# Shaping an antibody against an acyl carrier protein

The target is an acyl carrier protein from Nocardia tengchongensis. Its site is mostly helical, with adjoining loops, and mixes hydrophobic and charged side chains.

Target sequence: MIAESVAAETVTRHLGAVLGIDPAAIDPGAALVALPGAESLRLMESLVRIEDELGVELIAQDEQLLMVRTVGDLVGLVVRTGAPA

Starting antibody Fv: VH: QVQLVQSGAEVKKPGASVKVSCKASGYTDDPYVIHWVRQAPGQGLEWMGTIIPHLGYTNYAQKFQGRVSMTRDTSTSTVYMELSSLRYEDTAVYYCARIDFNPVADSPFVVTSKNDYWGQGTLVTVSS VL: QSVLTQPASVSGSPGQSITISCTGTSSDIGKRYYVSWYQQHPGKAPKLMIYEDSKRPSGVSSRFSGSKSGNTASLTISGLQAEDEADYYCFSSRIFSGIVFGGGTKLTVL

Structure prediction before any mutation:
Amino acid sequence: MIAESVAAETVTRHLGAVLGIDPAAIDPGAALVALPGAESLRLMESLVRIEDELGVELIAQDEQLLMVRTVGDLVGLVVRTGAPA
Amino acid sequence: QVQLVQSGAEVKKPGASVKVSCKASGYTDDPYVIHWVRQAPGQGLEWMGTIIPHLGYTNYAQKFQGRVSMTRDTSTSTVYMELSSLRYEDTAVYYCARIDFNPVADSPFVVTSKNDYWGQGTLVTVSS
Amino acid sequence: QSVLTQPASVSGSPGQSITISCTGTSSDIGKRYYVSWYQQHPGKAPKLMIYEDSKRPSGVSSRFSGSKSGNTASLTISGLQAEDEADYYCFSSRIFSGIVFGGGTKLTVL
């Protein structure tokens, strides 16, 4: 089980690291494609880092991943994917 | 511009392993993935798995879990597909295919096939 | 589970138009996913004929057109020629979790 606060902290930390921005400045309502420095490979790298740290499968959840638009959407996916199969 | 050249045909016995290489020449700035797809004689196309060479991330089709391994050598722009515990039904032409990744503007993770580049295929024959 | 359904075969006479269908679900085809079409002659690698539902790569004849409506994609070949006789596969790209191919359609030119 992954708490929402843990998911949010982890998501923003890895987005900040791969995009070169302050995690504290990342608004949950922000569109992922609108984040400073966002590009497809960097966003994919953040997913891989989140998967590695939390032991979740985000990329395999492609139907749900396709619905993700905002940082908050990604946090929600991490919370849902952290439930046992 | 981008060309994928695969290693040559192989004949293997049941129970052996085969490792097929796929070397890229040419360059684009687009992010990309490499798919491995096989085709048995008279059959359709069958996806085996995907590698993101830059990240080393792999995702295998469930049918091949435990028998397939995909790796890369970034210094030579080469990816490899290794299939172990070969069976007669693994006789097929094995293709590598590069798909340039181009996310759609309103979804960061929607992938479109902007350009496809296919290797020439590698025939692997499993016989005793 | 995710399977793109194509007819096993279609046929047409030289000069006619034919359409090959490819039907899936909203999670396979829908407005968020792009469909590609591949042509494969015997002994050859597949060749991309249509990408992004309806776009043609450079060097592909304007006789080939693609469309998508709801959960069905269509490849239309007009002015059918003998060399169009081949297998045709629809393909719906998913992120990294796999390529979803249709089962293929054998086109015979009579």
């Amino acid at each position: 089980m992954i708490a929402e606060s843990v998911a949010a902290e982890t998501v923003t930390r890895h987005l900040g690291a791969v995009l070169g921005i302050d995690p504290a400045a990342i608004d949950p309502g922000a569109a992922l494609v609108a984040l400073p420095g966002a590009e497809s490979l960097r966003l994919m790298e953040s997913l891989v880092r989140i998967e590695d740290e939390l032991g979740v499968e985000l990329i395999a959840q492609d139907e749900q991943l396709l619905m993700v638009r905002t940082v908050g959407d990604l946090v929600g996916l991490v919370v849902r994917t952290g439930a046992p199969a | 511009q981008v060309q994928l050249v695969q290693s040559g045909a192989e004949v293997k016995k049941p129970g052996a392993s085969v490792k097929v290489s796929c070397k890229a020449s040419g360059y684009t700035d687009d992010p990309y993935v490499i798919h491995w797809v096989r085709q048995a004689p008279g059959q359709g196309l069958e996806w085996m798995g995907t590698i993101i060479p830059h990240l080393g991330y792999t995702n295998y089709a469930q049918k091949f879990q435990g028998r397939v391994s995909m790796t890369r050598d970034t210094s030579t722009s080469t990816v490899y597909m290794e299939l172990s515990s070969l069976r007669y039904e693994d006789t097929a032409v094995y293709y590598c295919a590069r798909i340039d990744f181009n996310p759609v503007a309103d979804s960061p993770f929607v992938v479109t096939s902007k350009n496809d580049y296919w290797g020439q295929g590698t025939l692997v024959t499993v016989s005793s | 589970q995710s399977v793109l359904t194509q007819p096993a075969s279609v046929s047409g006479s030289p000069g006619q138009s034919i359409t090959i269908s490819c039907t899936g679900t909203s999670s396979d085809i829908g407005k968020r996913y792009y469909v590609s079409w591949y042509q494969q002659h015997p002994g050859k690698a597949p060749k991309l004929m249509i990408y992004e539902d309806s776009k043609r790569p450079s060097g592909v004849s304007s006789r080939f057109s693609g469309s998508k409506s709801g959960n069905t994609a269509s490849l239309t070949i007009s002015g059918l020629q003998a060399e169009d006789e081949a297998d045709y596969y629809c393909f719906s790209s998913r992120i990294f979790s796999g390529i979803v191919f249709g089962g293929g359609t054998k086109l015979t030119v009579l």

Binder residues carry the label HC (heavy chain) or LC (light chain), and unlabelled residues belong to the target. Numbering is sequential along each chain, not by an antibody scheme. Every structure and binding effect here is a model's prediction, not an experimental finding. Each mutant is built on and compared with the current lead, the best design so far.

## 1. HC A105S/D106Y/F109G

In CDR-H3, HC A105 grazes V33, HC D106 grazes R69, and HC F109 nestles among L32, L43, M44, L47, L65 and V68. Do these replacements strengthen binding?

Result: No, predicted binding gets weaker. The mutant cannot be placed reliably, so its contacts are unknown. Removing the ring from a hydrophobic pocket is a plausible cause, though not an isolated one.

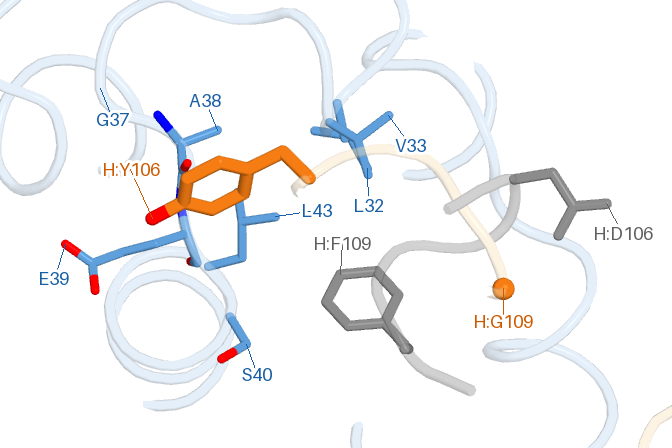
HC F109G/D106Y overlaid on the earlier pose near L32, V33 and L43, with old side chains gray, new ones orange and target residues blue. Here and below, any dashes link polar atoms that lie close in one sampled model; only those that persist from model to model count as bonds in the text.

## 2. HC V110K and LC S93Q/R94Y

HC V110 in CDR-H3 brushes L66. In CDR-L3, LC S93 has no stable contact and LC R94 forms salt bridges with D62 and E63. Is this mutant likely to be stickier?

Result: Yes, it is predicted to be stickier and becomes the current lead. HC K110 rests on L66 and LC Y94 on D62, while LC Q93 stays unengaged. The added packing may outweigh the lost salt bridges and a lost hydrogen bond from LC S97 to D62.

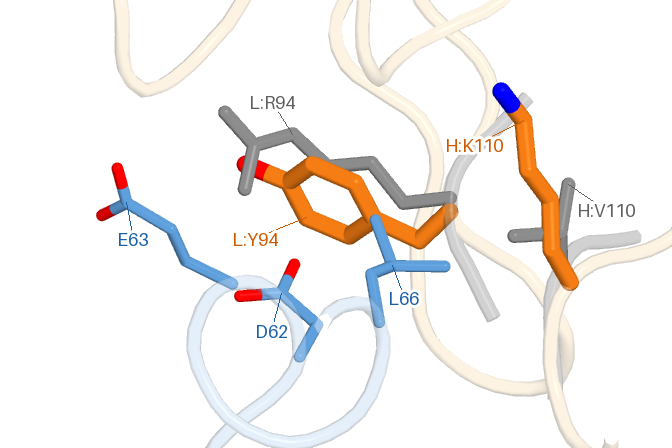
LC R94Y and HC V110K beside D62, E63 and L66.

## 3. HC Y57A/S107Q and LC Y94G

HC Y57 in CDR-H2 lies against V48 and I59, HC S107 skims V33, L66 and R69, and LC Y94 meets D62. Does this mutant hold on as well as before?

Result: No, it is predicted to hold less well. HC Q107 hydrogen-bonds to the L66 backbone, but HC A57 and LC G94 hardly reach V48 and D62, respectively. Losing both rings probably costs more than the new contacts repay.

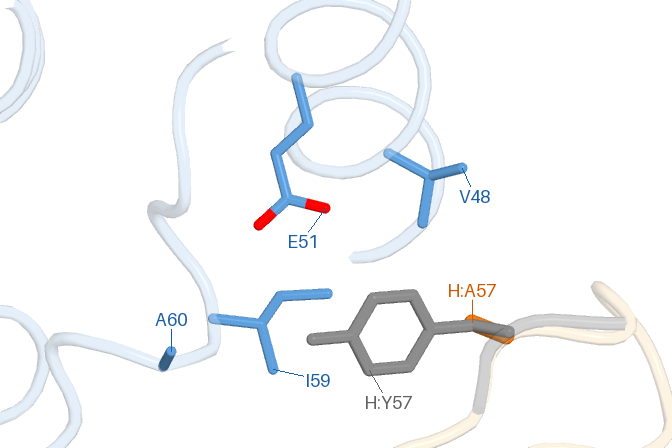
HC Y57A beside V48, E51 and I59.

## 4. LC F96E

LC F96 in CDR-L3 leans on M44. Does glutamate here make the binder stick better?

Result: No, it makes modelled binding worse. LC E96 contacts I59 instead, and LC I95 loses L65. A carboxylate is probably a poor substitute for a ring among these nonpolar side chains.

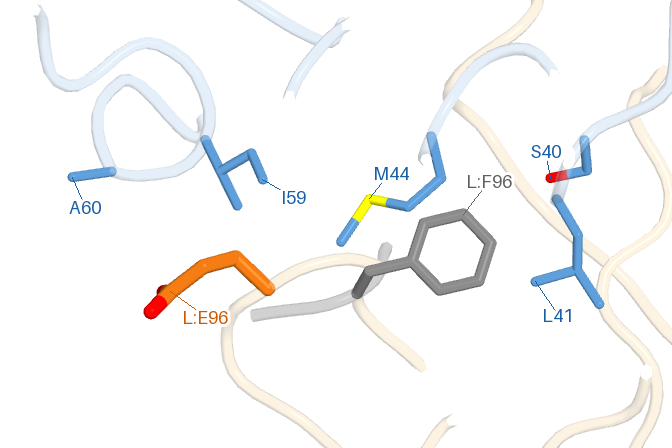
LC F96E near M44 and I59.

## 5. HC S107I

HC S107 in CDR-H3 makes only glancing contact with V33, L66 and R69. Should this replacement be prioritized?

Result: Yes, predicted binding rises, and the mutant becomes the current lead. HC I107 packs against R69, plausibly using the arginine's hydrocarbon stem. LC Y33 moves from L66 to D62, and LC S97 regains its hydrogen bond to D62, which may also help.

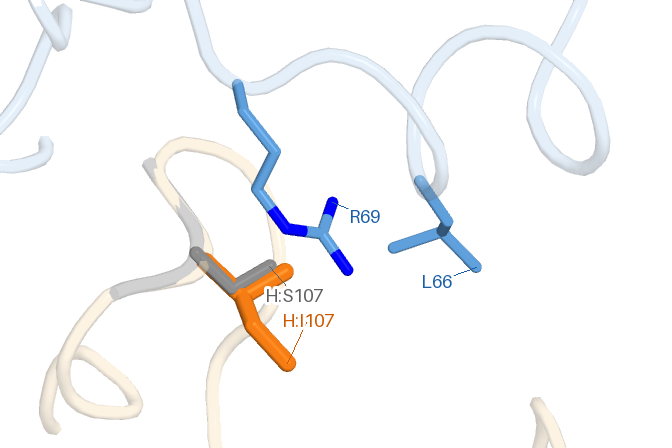
HC S107I beside L66 and R69.

## 6. LC D28V

LC D28 in CDR-L1 has no lasting target contact. Does valine here strengthen binding?

Result: No, predicted binding gets much weaker. LC V28 also stays off the target, yet the binder shifts, with CDR-H2 losing contacts to L41, M44 and I59. The aspartate may support its loop's shape, but direct contacts offer no explanation.

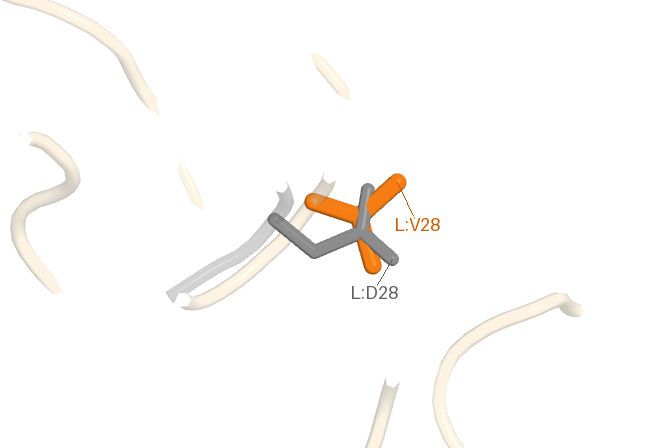
LC D28V, with the old binder overlaid on the new pose and no target residue close enough to draw.

## 7. HC I107G/F109Y and LC Y94R

HC I107 meets R69, HC F109 fills its hydrophobic pocket, and LC Y94 now spans D62, L65 and L66. Is this mutant likely to be stickier?

Result: No, it is predicted to be far less sticky. HC Y109 contacts S40, L43 and M44 but misses L32, L47, L65 and V68. HC G107 and LC R94 make only faint contact. The pocket may resist burying a hydroxyl, although all three replacements sacrifice packing.

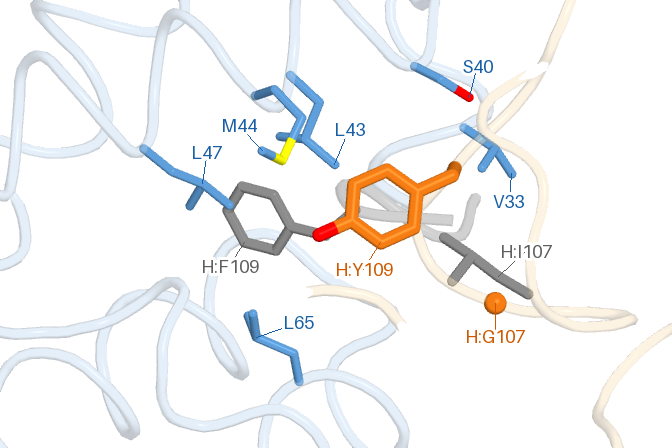
HC F109Y/I107G near S40, L43 and M44, with the old binder overlaid on the new pose.

## 8. LC S27A/Y94R/F96Y

LC S27 in CDR-L1 has no regular partner, LC Y94 covers D62, L65 and L66, and LC F96 touches M44. Does this mutant hold on as well as before?

Result: No, its computed hold is weaker. LC A27 grazes E63, LC R94 forms a salt bridge with D62, and LC Y96 keeps M44 while hydrogen-bonding to the S40 backbone. These polar gains may not make up for the tyrosine's lost packing on L65 and L66.

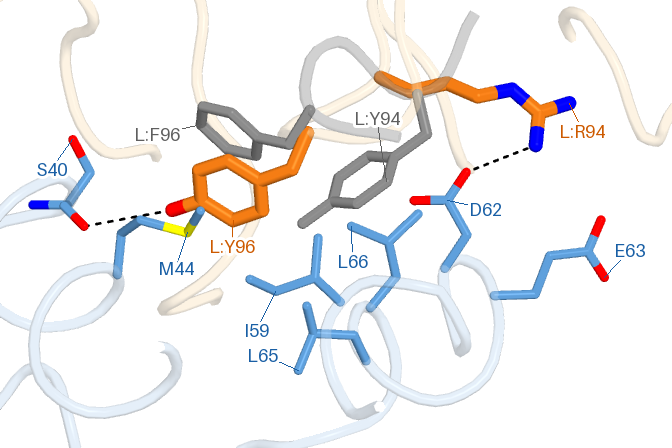
LC F96Y/Y94R near S40, M44, D62 and L66.

## 9. HC L55G/P108S and LC F96L

HC L55 in CDR-H2 contacts M44 and E45, HC P108 in CDR-H3 sits against L32, V33, V68 and R69, and LC F96 meets M44. Do these replacements make the binder stick better?

Result: No, they make predicted binding much worse. The binder shifts, HC G55 and HC S108 disengage, and LC L96 just reaches E45. Stripping nonpolar surface from three loops at once probably unseats the interface.

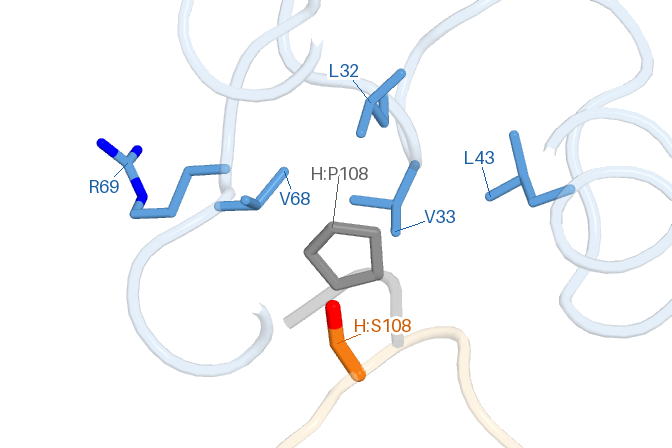
HC P108S near L32, V33, V68 and R69.

## 10. HC I34N/F101Y/N102V

HC F101 in CDR-H3 brushes S40 and L41, while neighbouring HC N102 and HC I34 in CDR-H1 lack stable target contacts. Should this mutant be prioritized?

Result: No, expected binding falls sharply. None of the new residues engages the target, and HC L55 loses M44 while LC Y33 loses D62. Contacts explain little of so large a drop; a polar residue at HC 34 may disturb the antibody's core.

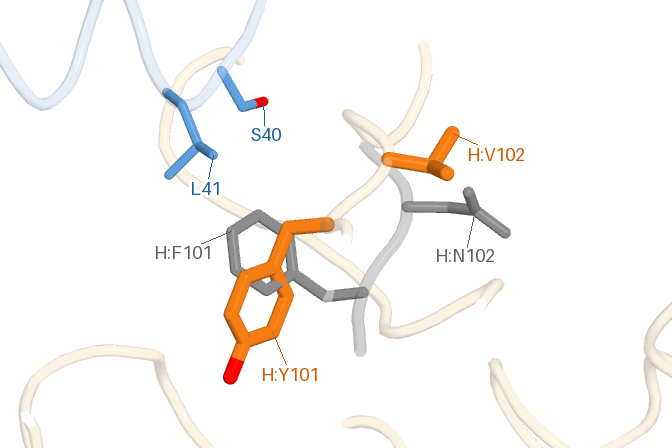
HC F101Y/N102V with S40 and L41.

## 11. HC P108A and LC Y94L/S97T

HC P108 contacts L32, V33, V68 and R69, and LC Y94 covers D62, L65 and L66. LC S97 touches I59 and hydrogen-bonds to D62. Do these replacements strengthen binding?

Result: No, modelled binding gets far weaker. HC A108 keeps only L32, LC L94 gives up L65, and LC T97 loses the hydrogen bond. HC I107 also leaves R69. Proline's rigidity may help shape CDR-H3, but the light-chain losses could matter too.

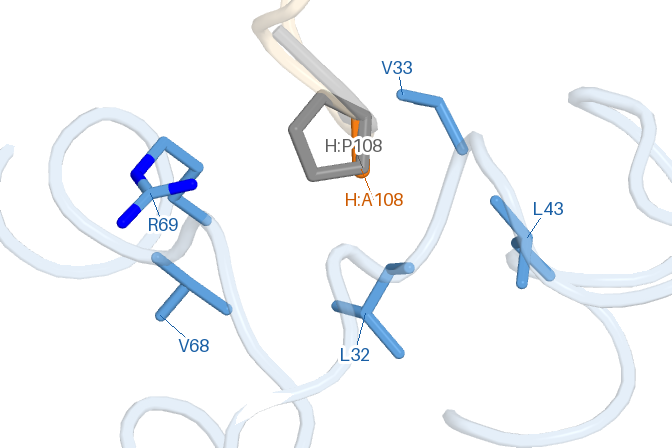
HC P108A beside L32, V33, V68 and R69.

## 12. HC Y57L/F109L and LC R32K

HC Y57 lies on V48 and I59, HC F109 occupies the pocket, and LC R32 in CDR-L1 touches M67. Is this mutant likely to be stickier?

Result: No, it is expected to be much less sticky. In a shifted pose, HC L109 retains only L43, L47 and V68, HC L57 skims E45, and LC K32 meets D62. Leucine is hydrophobic but may lack the reach and flat face of these rings.

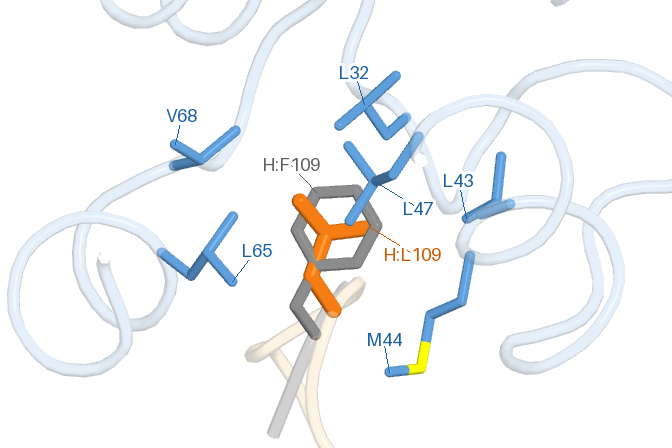
HC F109L among L32, L43, M44, L47, L65 and V68.

## 13. HC V104I

HC V104 in CDR-H3 makes no persistent target contact. Does the mutant hold on as well as before?

Result: No, it is predicted to hold less well. HC I104 finds no partner either, while HC P108 loses V68 and LC Y33 loses D62. The extra bulk may act indirectly by nudging the loop.

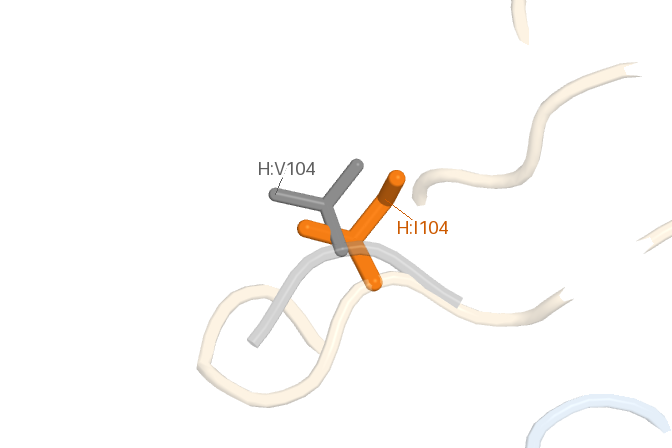
HC V104I, with no target residue close enough to draw.

## 14. HC L55Y/Y57M and LC F96Y

HC L55 touches M44 and E45, HC Y57 covers V48 and I59, and LC F96 rests on M44. Do these replacements make the binder stick better?

Result: No, they worsen computed binding. The pose moves, putting HC Y55 on R42, HC M57 on E45, and LC Y96 on L41 with a hydrogen bond to E45. Exchanging largely hydrophobic partners for charged ones may be a poor trade.

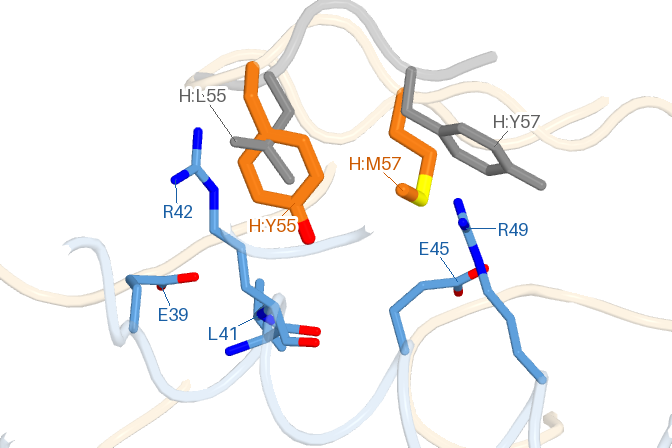
HC L55Y/Y57M near L41, R42 and E45, with the old binder overlaid on the new pose.

## 15. HC Y57F/D106G and LC F96R

HC Y57 contacts V48 and I59, HC D106 grazes V33 and R69, and LC F96 meets M44. Should this mutant be prioritized?

Result: No, predicted binding falls steeply, and no dependable pose emerges from which to read contacts. A charge beside M44 is one suspect, consistent with LC F96E, but the flexible glycine or missing hydroxyl could contribute.

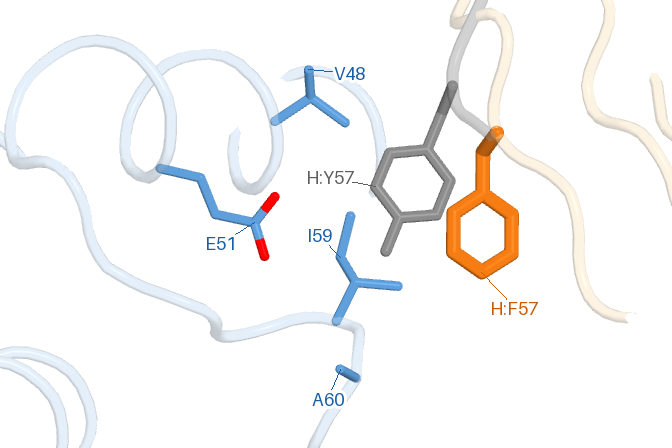
HC Y57F with V48, E51 and I59.

## 16. HC P103K

HC P103 in CDR-H3 lightly touches S40. Does lysine here strengthen binding?

Result: No, predicted binding gets weaker. HC K103 reaches E39 and HC F101 settles onto S40 and L41, but HC P108 loses V68 and LC Y33 loses D62. The same losses accompany HC V104I, suggesting that this stretch helps position the loop.

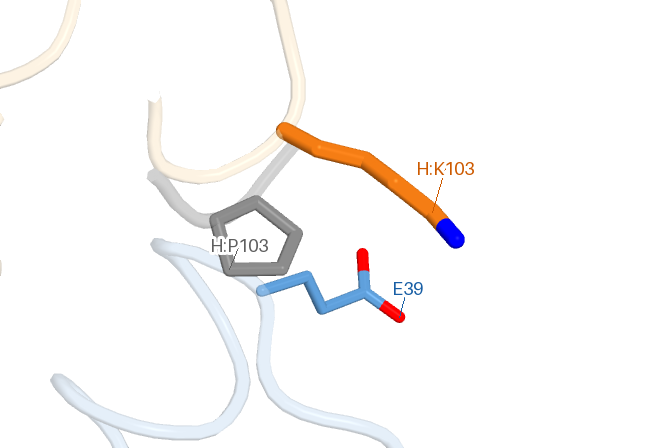
HC P103K beside E39, with the old binder overlaid on the new pose.

## 17. HC N102V/S113I and LC K31D

HC N102 and HC S113 in CDR-H3 and LC K31 in CDR-L1 all lack stable target contacts. Is this mutant likely to be stickier?

Result: Yes, it is predicted to be stickier and becomes the current lead. The new residues also stay unengaged, but LC Y33 gains packing on L66 and LC S97 on D62. The benefit is presumably indirect and cannot be assigned to one replacement. HC N102V also appears in mutant 10, so its companions there are the likelier cause of that drop.

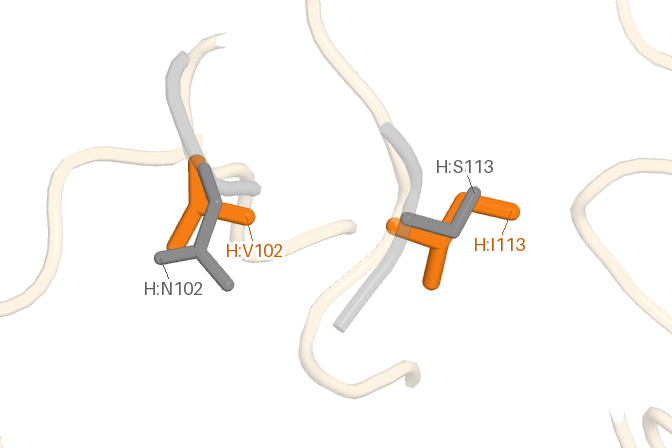
HC N102V/S113I, with no target residue close enough to draw.

## The final design

Mutant 17 is the best overall, with much stronger predicted binding than the start and a confidently modelled interface. It carries HC N102V/S107I/V110K/S113I and LC K31D/S93Q/R94Y.

Final sequence: VH: QVQLVQSGAEVKKPGASVKVSCKASGYTDDPYVIHWVRQAPGQGLEWMGTIIPHLGYTNYAQKFQGRVSMTRDTSTSTVYMELSSLRYEDTAVYYCARIDFVPVADIPFKVTIKNDYWGQGTLVTVSS VL: QSVLTQPASVSGSPGQSITISCTGTSSDIGDRYYVSWYQQHPGKAPKLMIYEDSKRPSGVSSRFSGSKSGNTASLTISGLQAEDEADYYCFSQYIFSGIVFGGGTKLTVL

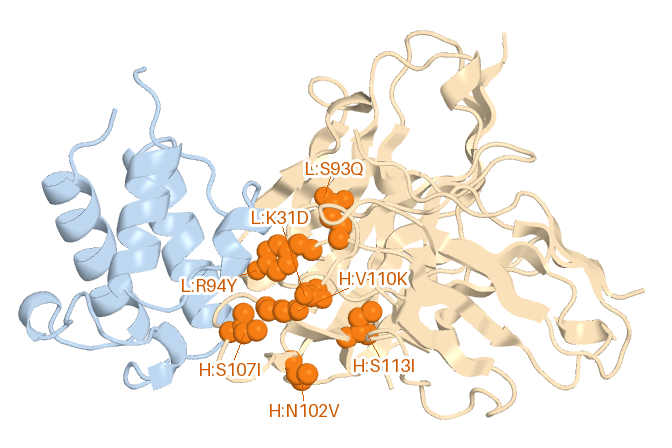
The final complex, with the target pale blue, the binder pale orange and side chains that differ from the start as orange spheres.

## What this target wants

The predictions favor a hydrophobic CDR-H3 tip: phenylalanine at HC 109 among L32, L43, L47, L65 and V68, proline at HC 108 against L32, V33, V68 and R69, and isoleucine at HC 107 on R69. That isoleucine is the only gain shown by a lone replacement.

Around this centre, they favor leucine at HC 55 by L41, M44 and E45, tyrosine at HC 57 over V48 and I59, and phenylalanine at LC 96 on M44. Along D62, L65 and L66, the preferred designs use tyrosine at LC 94, supported by HC K110 packing on L66 and by LC Y33 and LC S97 hydrogen-bonding to D62. Much of this evidence comes from combined replacements.

The predictions argue against shrinking these hydrophobic anchors, adding polarity at HC 109, placing a charge at LC 96, or trading broad packing for a salt bridge. They also favor keeping LC D28, HC P103, HC V104 and probably HC I34, even though these make little or no contact with the target.